# Tuning a minibinder against the KH domain of ribosomal protein uS3

A phenylalanine sits on an exposed strand of the target, offering a binder both an aromatic ring to cover and a backbone to pair with. It belongs to the KH type-2 domain of small ribosomal subunit protein uS3 from Helicobacter hepaticus.

Target sequence: IRKFLKREMYYAGVSEFIIERAANKIRVTVVASRPGLIIGKKGVDIDKHKEALKKILHKEVFINIKEAK

Starting 85-residue minibinder: SIEEVIRLGRDAARAFRRAVDGSPDDENHDDRFSDDLTRALAALQAVLRLPEPVEINLPIPEAGVLVTAVKRNGEATVRLRPLPN

Predicted structure:
């Protein structure tokens, strides 16, 4: 029953960060417990980071934001 | 080399902690997030240079982060999450 399920994790705001690579694709998954940070303006900021990574790596980058439950 | 994975994993853990702990409404949060991505990607690239299979669990107590690296079936994953304490 551990997971960010303990109410204490809500106060800490800690999340997971997962990077996967297969062939010529990179997938970044960010799991966050603060939905306002992820859903509000973060979608726009994530696209900016995605473009920066594509320019540096010359690889397709997929970024997903998930809400921790 | 395994030593590179450990060094880069520690760097990634510290960047992840900074990105998570910082104020979300601070203009610098984009820089912390970008640094987090860069460090985690460097760790992933180091894992990709290791021969398969790879399974590394690297706790970084000073950051309170567990770095897990797996390489199998032509796929590599680096995961950063809080230590289970």
């Amino acid at each position: 029953i551990r997971k960010f399920l303990k109410r204490e994790m809500y106060y800490a705001g800690v999340s997971e960060f997962i990077i996967e690579r297969a062939a010529n694709k990179i997938r970044v998954t960010v799991v966050a417990s603060r939905p306002g940070l992820i859903i509000g303006k973060k979608g726009v900021d994530i696209d900016k980071h995605k473009e920066a990574l594509k320019k540096i790596l010359h690889k397709e980058v997929f970024i997903n934001i998930k809400e921790a439950k | 080399s395994i030593e590179e994975v450990i060094r880069l994993g520690r760097d990634a853990a510290r960047a992840f902690r900074r990105a998570v702990d910082g104020s979300p409404d601070d203009e610098n949060h984009d820089d912390r997030f970008s640094d987090d991505l860069t460090r985690a990607l460097a760790a992933l690239q180091a894992v990709l240079r290791l021969p398969e299979p790879v399974e590394i669990n690297l706790p970084i107590p000073e950051a309170g982060v567990l770095v897990t690296a797996v390489k199998r079936n032509g796929e590599a994953t680096v995961r950063l999450r809080p230590l289970p304490n």

The binder's third strand pairs with the target strand carrying that phenylalanine, Phe17, while its first two helices cover the neighboring surface. Each variant is compared with the working design, the best one up to that point. All structures and outcomes here come from computation, and none has been checked by experiment.

## Arg79 to Gly

Arg79, on the binder's third strand, rests against target Ile18. What happens when glycine takes its place?

Prediction: The swap is predicted to diminish binding, and the binder can no longer be placed reliably on the target. Glycine removes the side chain and frees the backbone, which probably unsettles the pairing strand. Arg79 stays.

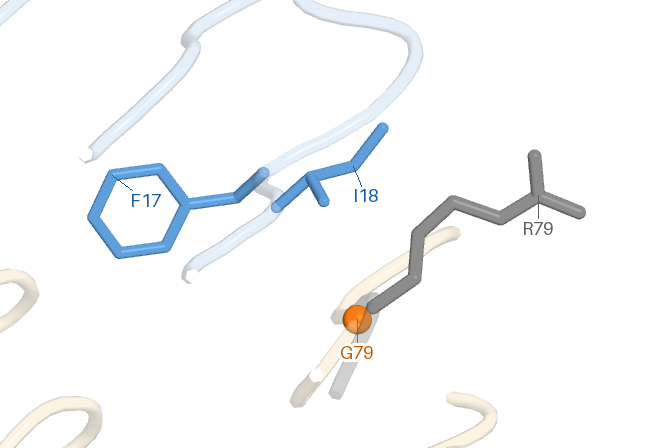
Binder Arg79 to Gly near target Phe17 and Ile18, with the old side chain in gray, the new residue in orange and target residues in blue. In every panel, a dashed line is a polar contact in that particular model; the text follows the consensus of the predictions, so the two can differ.

## Phe16 to Tyr and Ala76 to Glu

Binder Phe16, in the first helix, touches target Phe17, and Ala76, in the third strand, forms a backbone hydrogen bond with target Arg21. How do tyrosine and glutamate fare here?

Prediction: Predicted affinity decreases, and the modelled complex becomes uncertain. A hydroxyl in a nonpolar patch or a charge at the strand junction could be responsible, but this variant cannot separate them. Neither swap is kept.

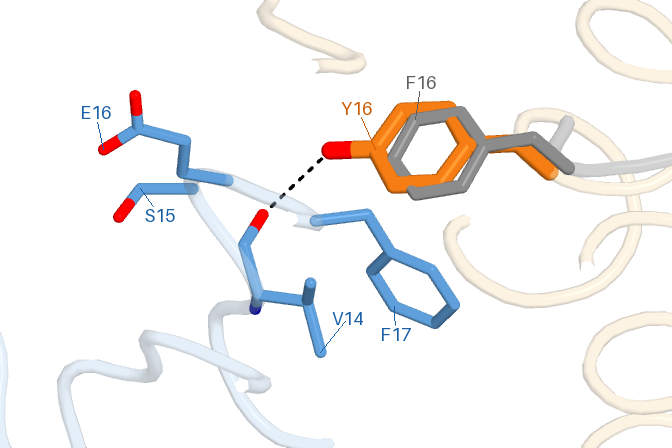
Binder Phe16 to Tyr beside target Val14, Ser15, Glu16 and Phe17.

## Asp36 to Leu

Asp36, in the binder's second helix, lies against target Phe17. What does leucine do in that spot?

Prediction: Leucine is predicted to boost binding. It touches the same Phe17, and a nonpolar side chain likely suits the ring better than a carboxylate, which is costly to shield from water. Elsewhere, binder His29 gains contact with target Gly43 and binder Leu44 with target Glu20, while binder Arg81 loses its salt bridge to target Glu16. Leu36 joins the working design.

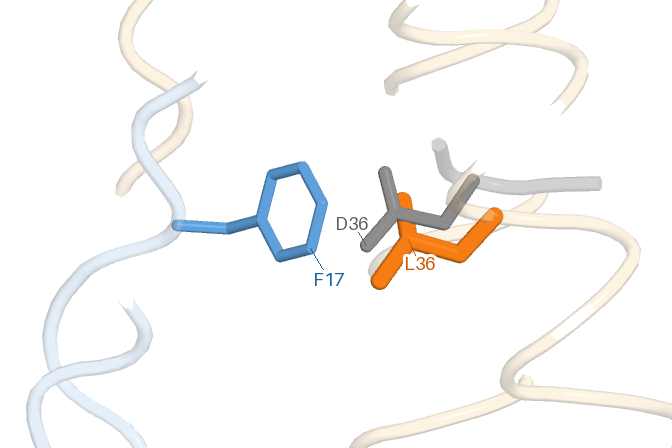
Binder Asp36 to Leu next to target Phe17.

## His29 to Phe and Glu75 to Ser

Binder His29, in the second helix, hydrogen-bonds to the backbone of target Ile38 and touches Gly43 and Val44. Binder Glu75, in the third strand, meets target Ala22. What follows from swapping both?

Prediction: Predicted binding is essentially unchanged. Phe29 lies against the same target residues without the hydrogen bond, and Ser75 still reaches Ala22. Added packing may offset the lost bond. The working design remains as it was.

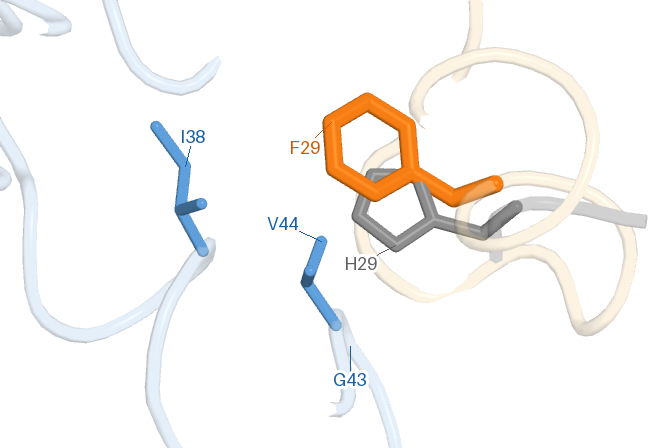
Binder His29 to Phe among target Ile38, Gly43 and Val44.

## Leu66 to Arg

Leu66, on the binder's second strand, makes no lasting contact with the target. Does a positive charge here matter?

Prediction: Predicted affinity holds about level. Arg66 has no consistent target partner either, which probably explains the indifference. The swap is set aside.

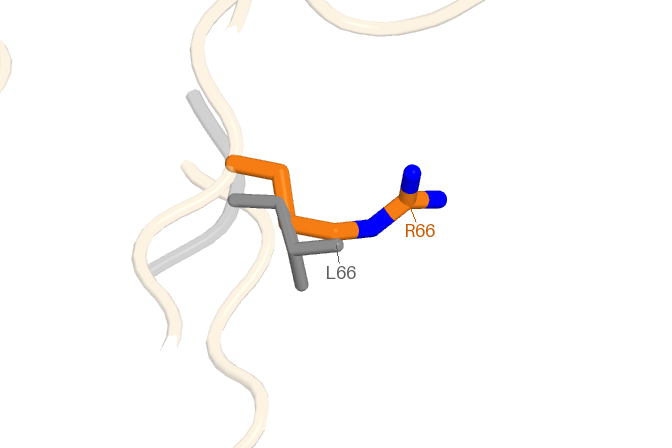
Binder Leu66 to Arg, with no target residue near enough to show.

## Leu41 to Ala

From the second helix, binder Leu41 touches target Ile19 and Leu57. What is the effect of trimming it to alanine?

Prediction: Predicted affinity increases. Ala41 keeps only the contact with Leu57, which binder Gln45 now reaches too, and binder Arg79 meets target Glu16. Binder Asp30 loses a hydrogen bond to the backbone of target Asp45. The smaller side chain may let the helix settle more comfortably, though the contacts alone do not establish that. Ala41 is carried forward.

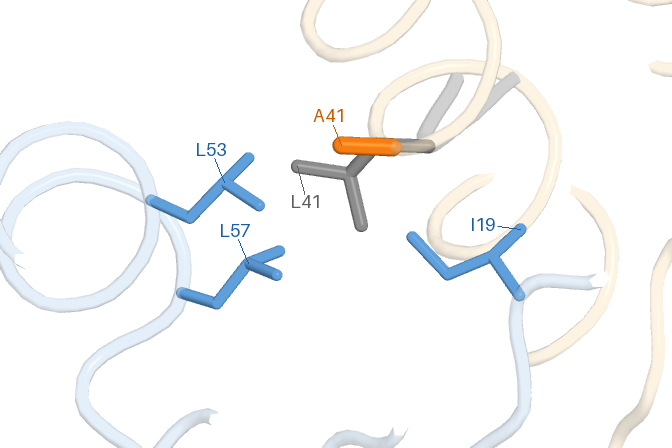
Binder Leu41 to Ala facing target Ile19, Leu53 and Leu57.

## Phe33 to Val and Ala40 to Arg

Both positions lie on the binder's second helix, Phe33 against target Val30 and His49, and Ala40 against target Phe17. What if the first shrinks and the second becomes long and charged?

Prediction: Predicted binding is sharply reduced, with no dependable arrangement of the complex. Valine may leave a hollow where the ring sat, and arginine may crowd Phe17, but their shares are unknown. Both are dropped.

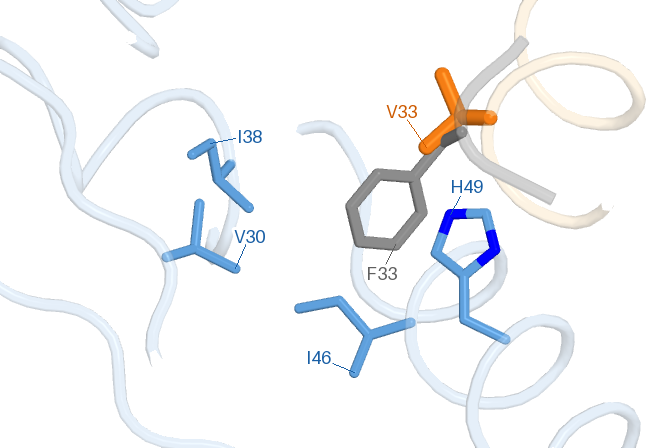
Binder Phe33 to Val amid target Val30, Ile38, Ile46 and His49.

## Ala19 to Val

Ala19, in the binder's first helix, has no persistent target contact. Does a somewhat larger side chain change anything?

Prediction: Modelled binding stays about the same. Val19 also lacks a stable contact, so its extra carbons seem to add little. The working design keeps alanine.

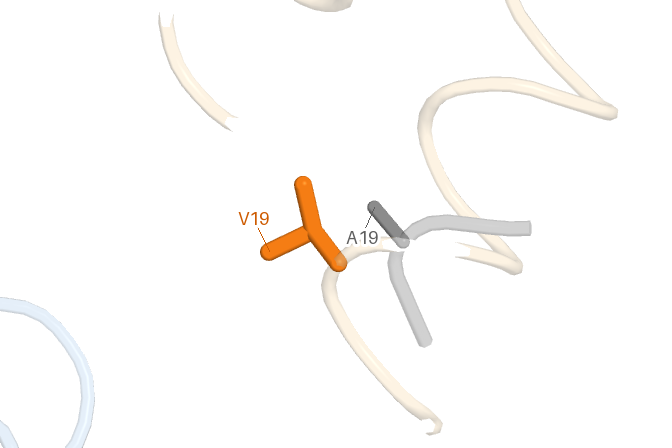
Binder Ala19 to Val, with no target residue within drawing range.

## Ala76 to Val and Leu80 to Phe

In the binder's third strand, Ala76 and Leu80 make backbone hydrogen bonds with target Arg21 and Phe17, respectively, and Leu80 also leans on Phe17. How are bulkier nonpolar residues received?

Prediction: There is little change in predicted affinity. The backbone bonds persist, and Phe80 still touches Phe17. Binder Ala40 picks up target Ile19 as binder Leu44 leaves target Glu20. Both newcomers suit strands, which may be why the pairing tolerates them. Neither is adopted.

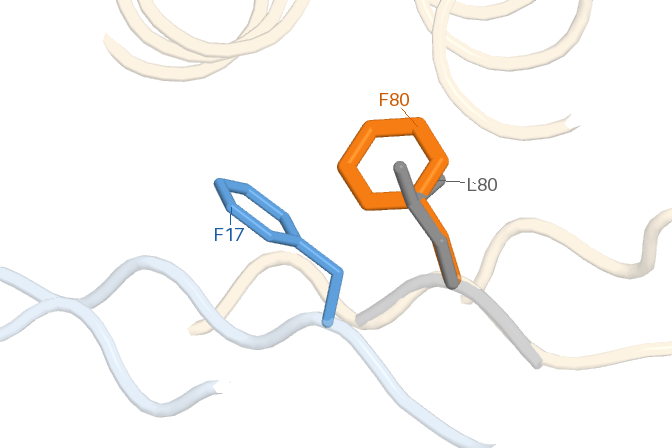
Binder Leu80 to Phe, one of the paired swaps, by target Phe17.

## Glu75 to Leu and Leu80 to Arg

On that same strand, binder Glu75 touches target Ala22 and binder Leu80 lies against target Phe17. What happens when the first loses a charge and the second gains one?

Prediction: The pair is predicted to diminish binding greatly, and the binder's position becomes unclear. Arginine beside Phe17 is a plausible cause, since nonpolar phenylalanine is tolerated at position 80, but Leu75 may contribute. Both are discarded.

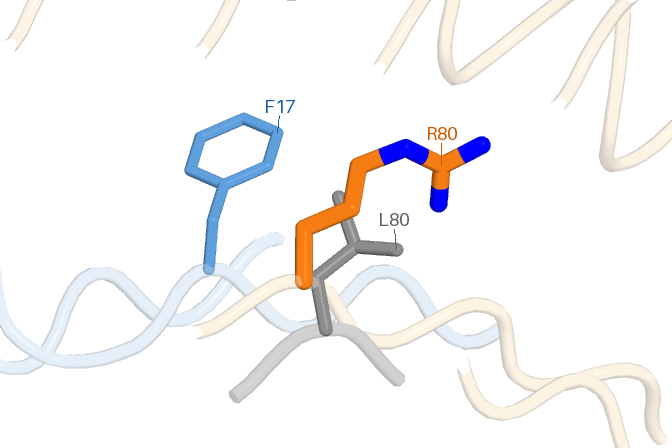
Binder Leu80 to Arg alongside target Phe17.

## Leu80 to Phe

Binder Leu80 meets target Phe17 through both backbone pairing and packing. What does phenylalanine do here on its own?

Prediction: Predicted binding is effectively unchanged. Phe80 preserves both interactions, suggesting that a ring offers little beyond leucine's nonpolar surface. Leu80 remains.

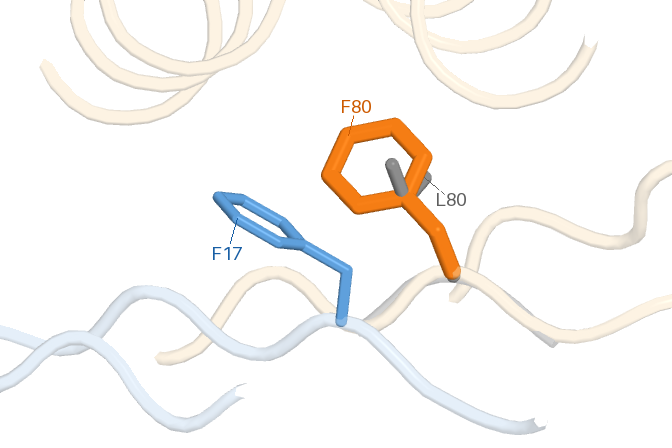
Binder Leu80 to Phe with target Phe17.

## Ala40 to Val and Leu44 to Ala

A turn apart on the binder's second helix, Ala40 touches target Phe17 and Leu44 covers target Ile19 and Glu20. What comes of shifting bulk from position 44 to 40?

Prediction: Predicted affinity decreases steeply, and no trustworthy docking emerges. Valine may be too wide or too poor a helix former, while alanine may leave Ile19 uncovered. Either could be at work, and neither is retained.

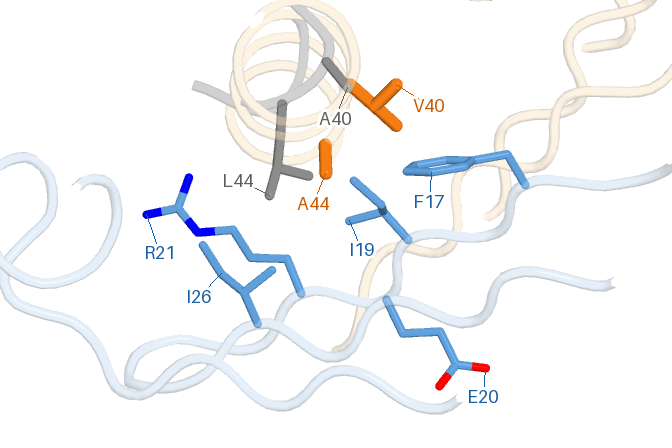
Binder Leu44 to Ala and Ala40 to Val near target Phe17, Ile19, Glu20, Arg21 and Ile26.

## Phe16 to Tyr and Leu44 to Tyr

In the working design, Phe16 contacts target Val14 and Phe17, while Leu44 contacts target Ile19 and Glu20. How does a tyrosine on each helix play out?

Prediction: Predicted binding is reduced. Tyr16 keeps its neighbors and adds a hydrogen bond to the Val14 backbone, and Tyr44 touches target Ile19, Ile26 and Leu57. However, binder Leu37, Leu48 and Glu75 lose target Val28, Arg21 and Ala22, respectively. The added bulk may lift other parts of the interface, though neither swap is isolated. The working design stands.

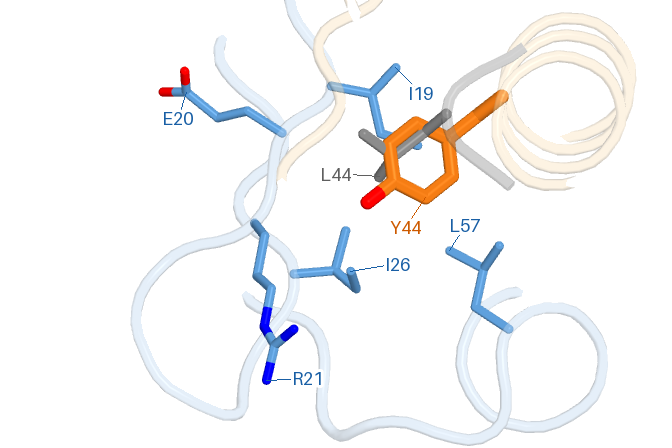
Binder Leu44 to Tyr among target Ile19, Glu20, Arg21, Ile26 and Leu57.

## Ala76 to Tyr

Binder Ala76 pairs with target Arg21 through the backbone. What does a large aromatic side chain bring?

Prediction: Tyrosine is predicted to diminish binding. It keeps the hydrogen bond and lies against Arg21, but binder Leu48 loses its own contact with that residue. The ring may displace Leu48 in a way the smaller valine does not. Ala76 stays.

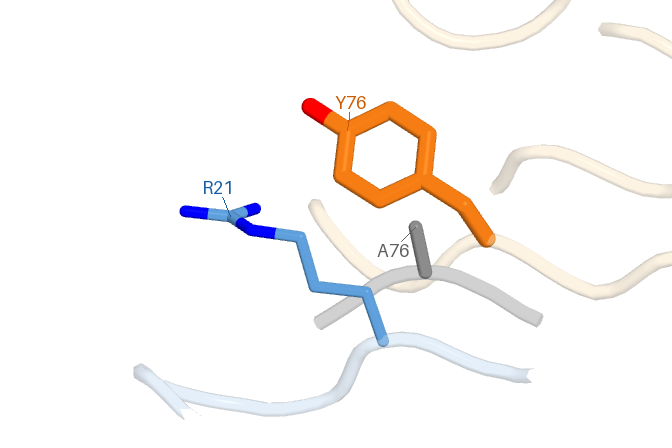
Binder Ala76 to Tyr at target Arg21.

## Leu36 to Ala

Binder Leu36 covers target Phe17 from the second helix. How does alanine, also nonpolar, compare?

Prediction: Predicted affinity decreases. Ala36 still touches Phe17, and binder Phe33 now does too, but binder Ala40 shifts from Phe17 to target Ile19 and binder Leu37 loses target Val28. Leucine's advantage over both aspartate and alanine suggests that size matters along with nonpolar character. Leu36 is retained.

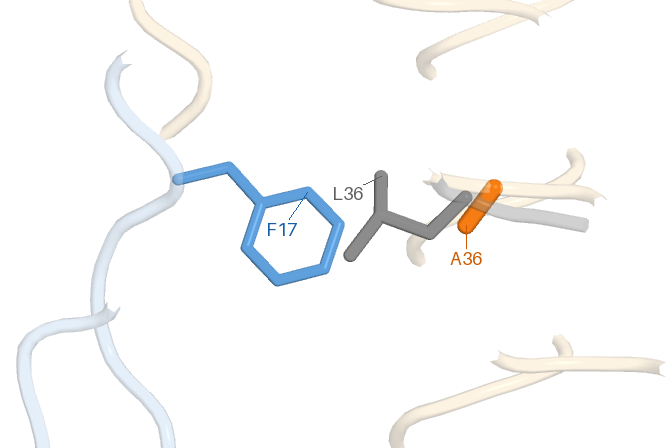
Binder Leu36 to Ala opposite target Phe17.

## Asp30 to Ile and Phe33 to Met

Binder Asp30, in the second helix, forms a salt bridge with target Lys48 and a hydrogen bond with His49, while touching the like-charged Asp45. Binder Phe33 sits against target Val30 and His49. What do isoleucine and methionine make of this region?

Prediction: Together they are predicted to diminish binding. Ile30 keeps only Asp45, and Met33 touches target Ile38 in place of the ring's partners. Losing the polar bonds, the aromatic packing or both probably outweighs any relief from charge repulsion. Neither swap goes forward.

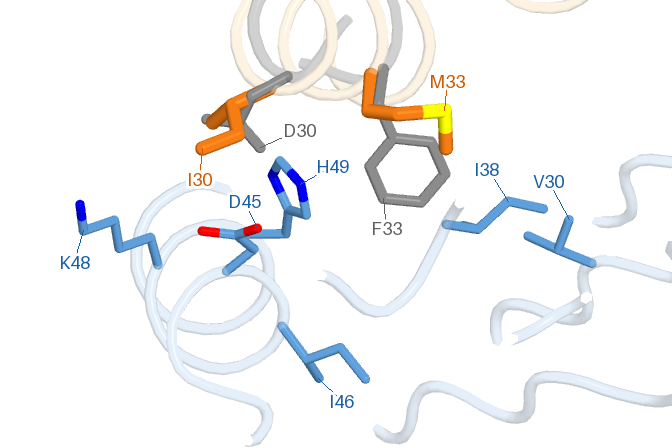
Binder Asp30 to Ile and Phe33 to Met with target Val30, Ile38, Asp45, Ile46, Lys48 and His49.

## Ala19 to Val and His29 to Tyr

In the working design, Ala19 has no regular target partner and His29 only grazes target Leu37. What happens when both helical positions grow?

Prediction: Predicted affinity increases greatly. Tyr29 rests on target Val44, and Val19 just brushes target Val14. Nearby, binder Pro24, Asp25 and Asp30 gain contacts with target Ala12, Tyr10 and Val44, respectively. Val19 alone makes little difference to this same design, which points to Tyr29, by itself or in concert with valine. It may help seat the loop between the helices. A ring alone may not suffice, since Phe29 brings no gain alongside Ser75 in an earlier design. Both swaps are kept.

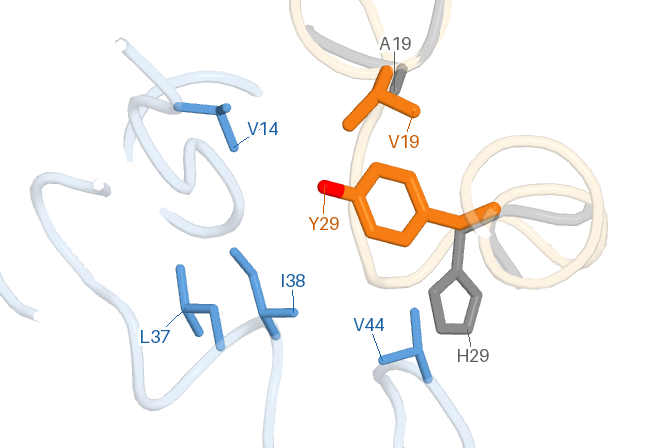
Binder His29 to Tyr and Ala19 to Val near target Val14, Leu37, Ile38 and Val44.

## The resulting design

The best design overall combines Ala19 to Val, His29 to Tyr, Asp36 to Leu and Leu41 to Ala. Its predicted binding is much improved over the start, and its interface is modelled with confidence.

Final sequence: SIEEVIRLGRDAARAFRRVVDGSPDDENYDDRFSDLLTRAAAALQAVLRLPEPVEINLPIPEAGVLVTAVKRNGEATVRLRPLPN

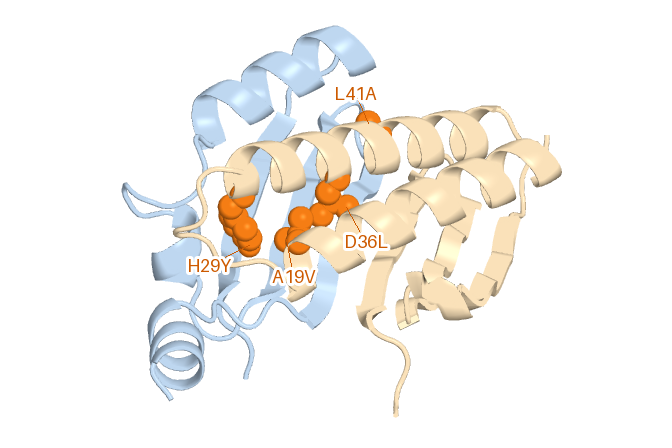
The final complex, with the target in pale blue, the binder in pale orange and side chains that differ from the start as orange spheres.

## What this target wants from a binder

The predictions favor a strand whose backbone, at binder positions 76, 78 and 80, pairs with target Arg21, Ile19 and Phe17. Position 76 does best with a small residue such as alanine or valine, 79 with arginine over glycine, and 80 with leucine or phenylalanine.

They also favor nonpolar cover for target Phe17, supplied by binder Phe16, Leu36, Leu37 and Ala40. Size matters along the second helix, with leucine preferred at 36 and alanine at 41, while Leu44 covers target Ile19. Near that helix's start, the favored arrangement has Tyr29 on target Val44, Asp30 bonded to target Lys48 and His49, and Phe33 against target Val30 and His49.

The predictions argue against glycine at 79, tyrosine at 76, and aspartate or alanine at 36. More tentatively, because the evidence comes from paired swaps, they discourage charges at 40, 76 and 80, tyrosine at 16, extra bulk at 40, and replacing Asp30, Phe33 or Leu44.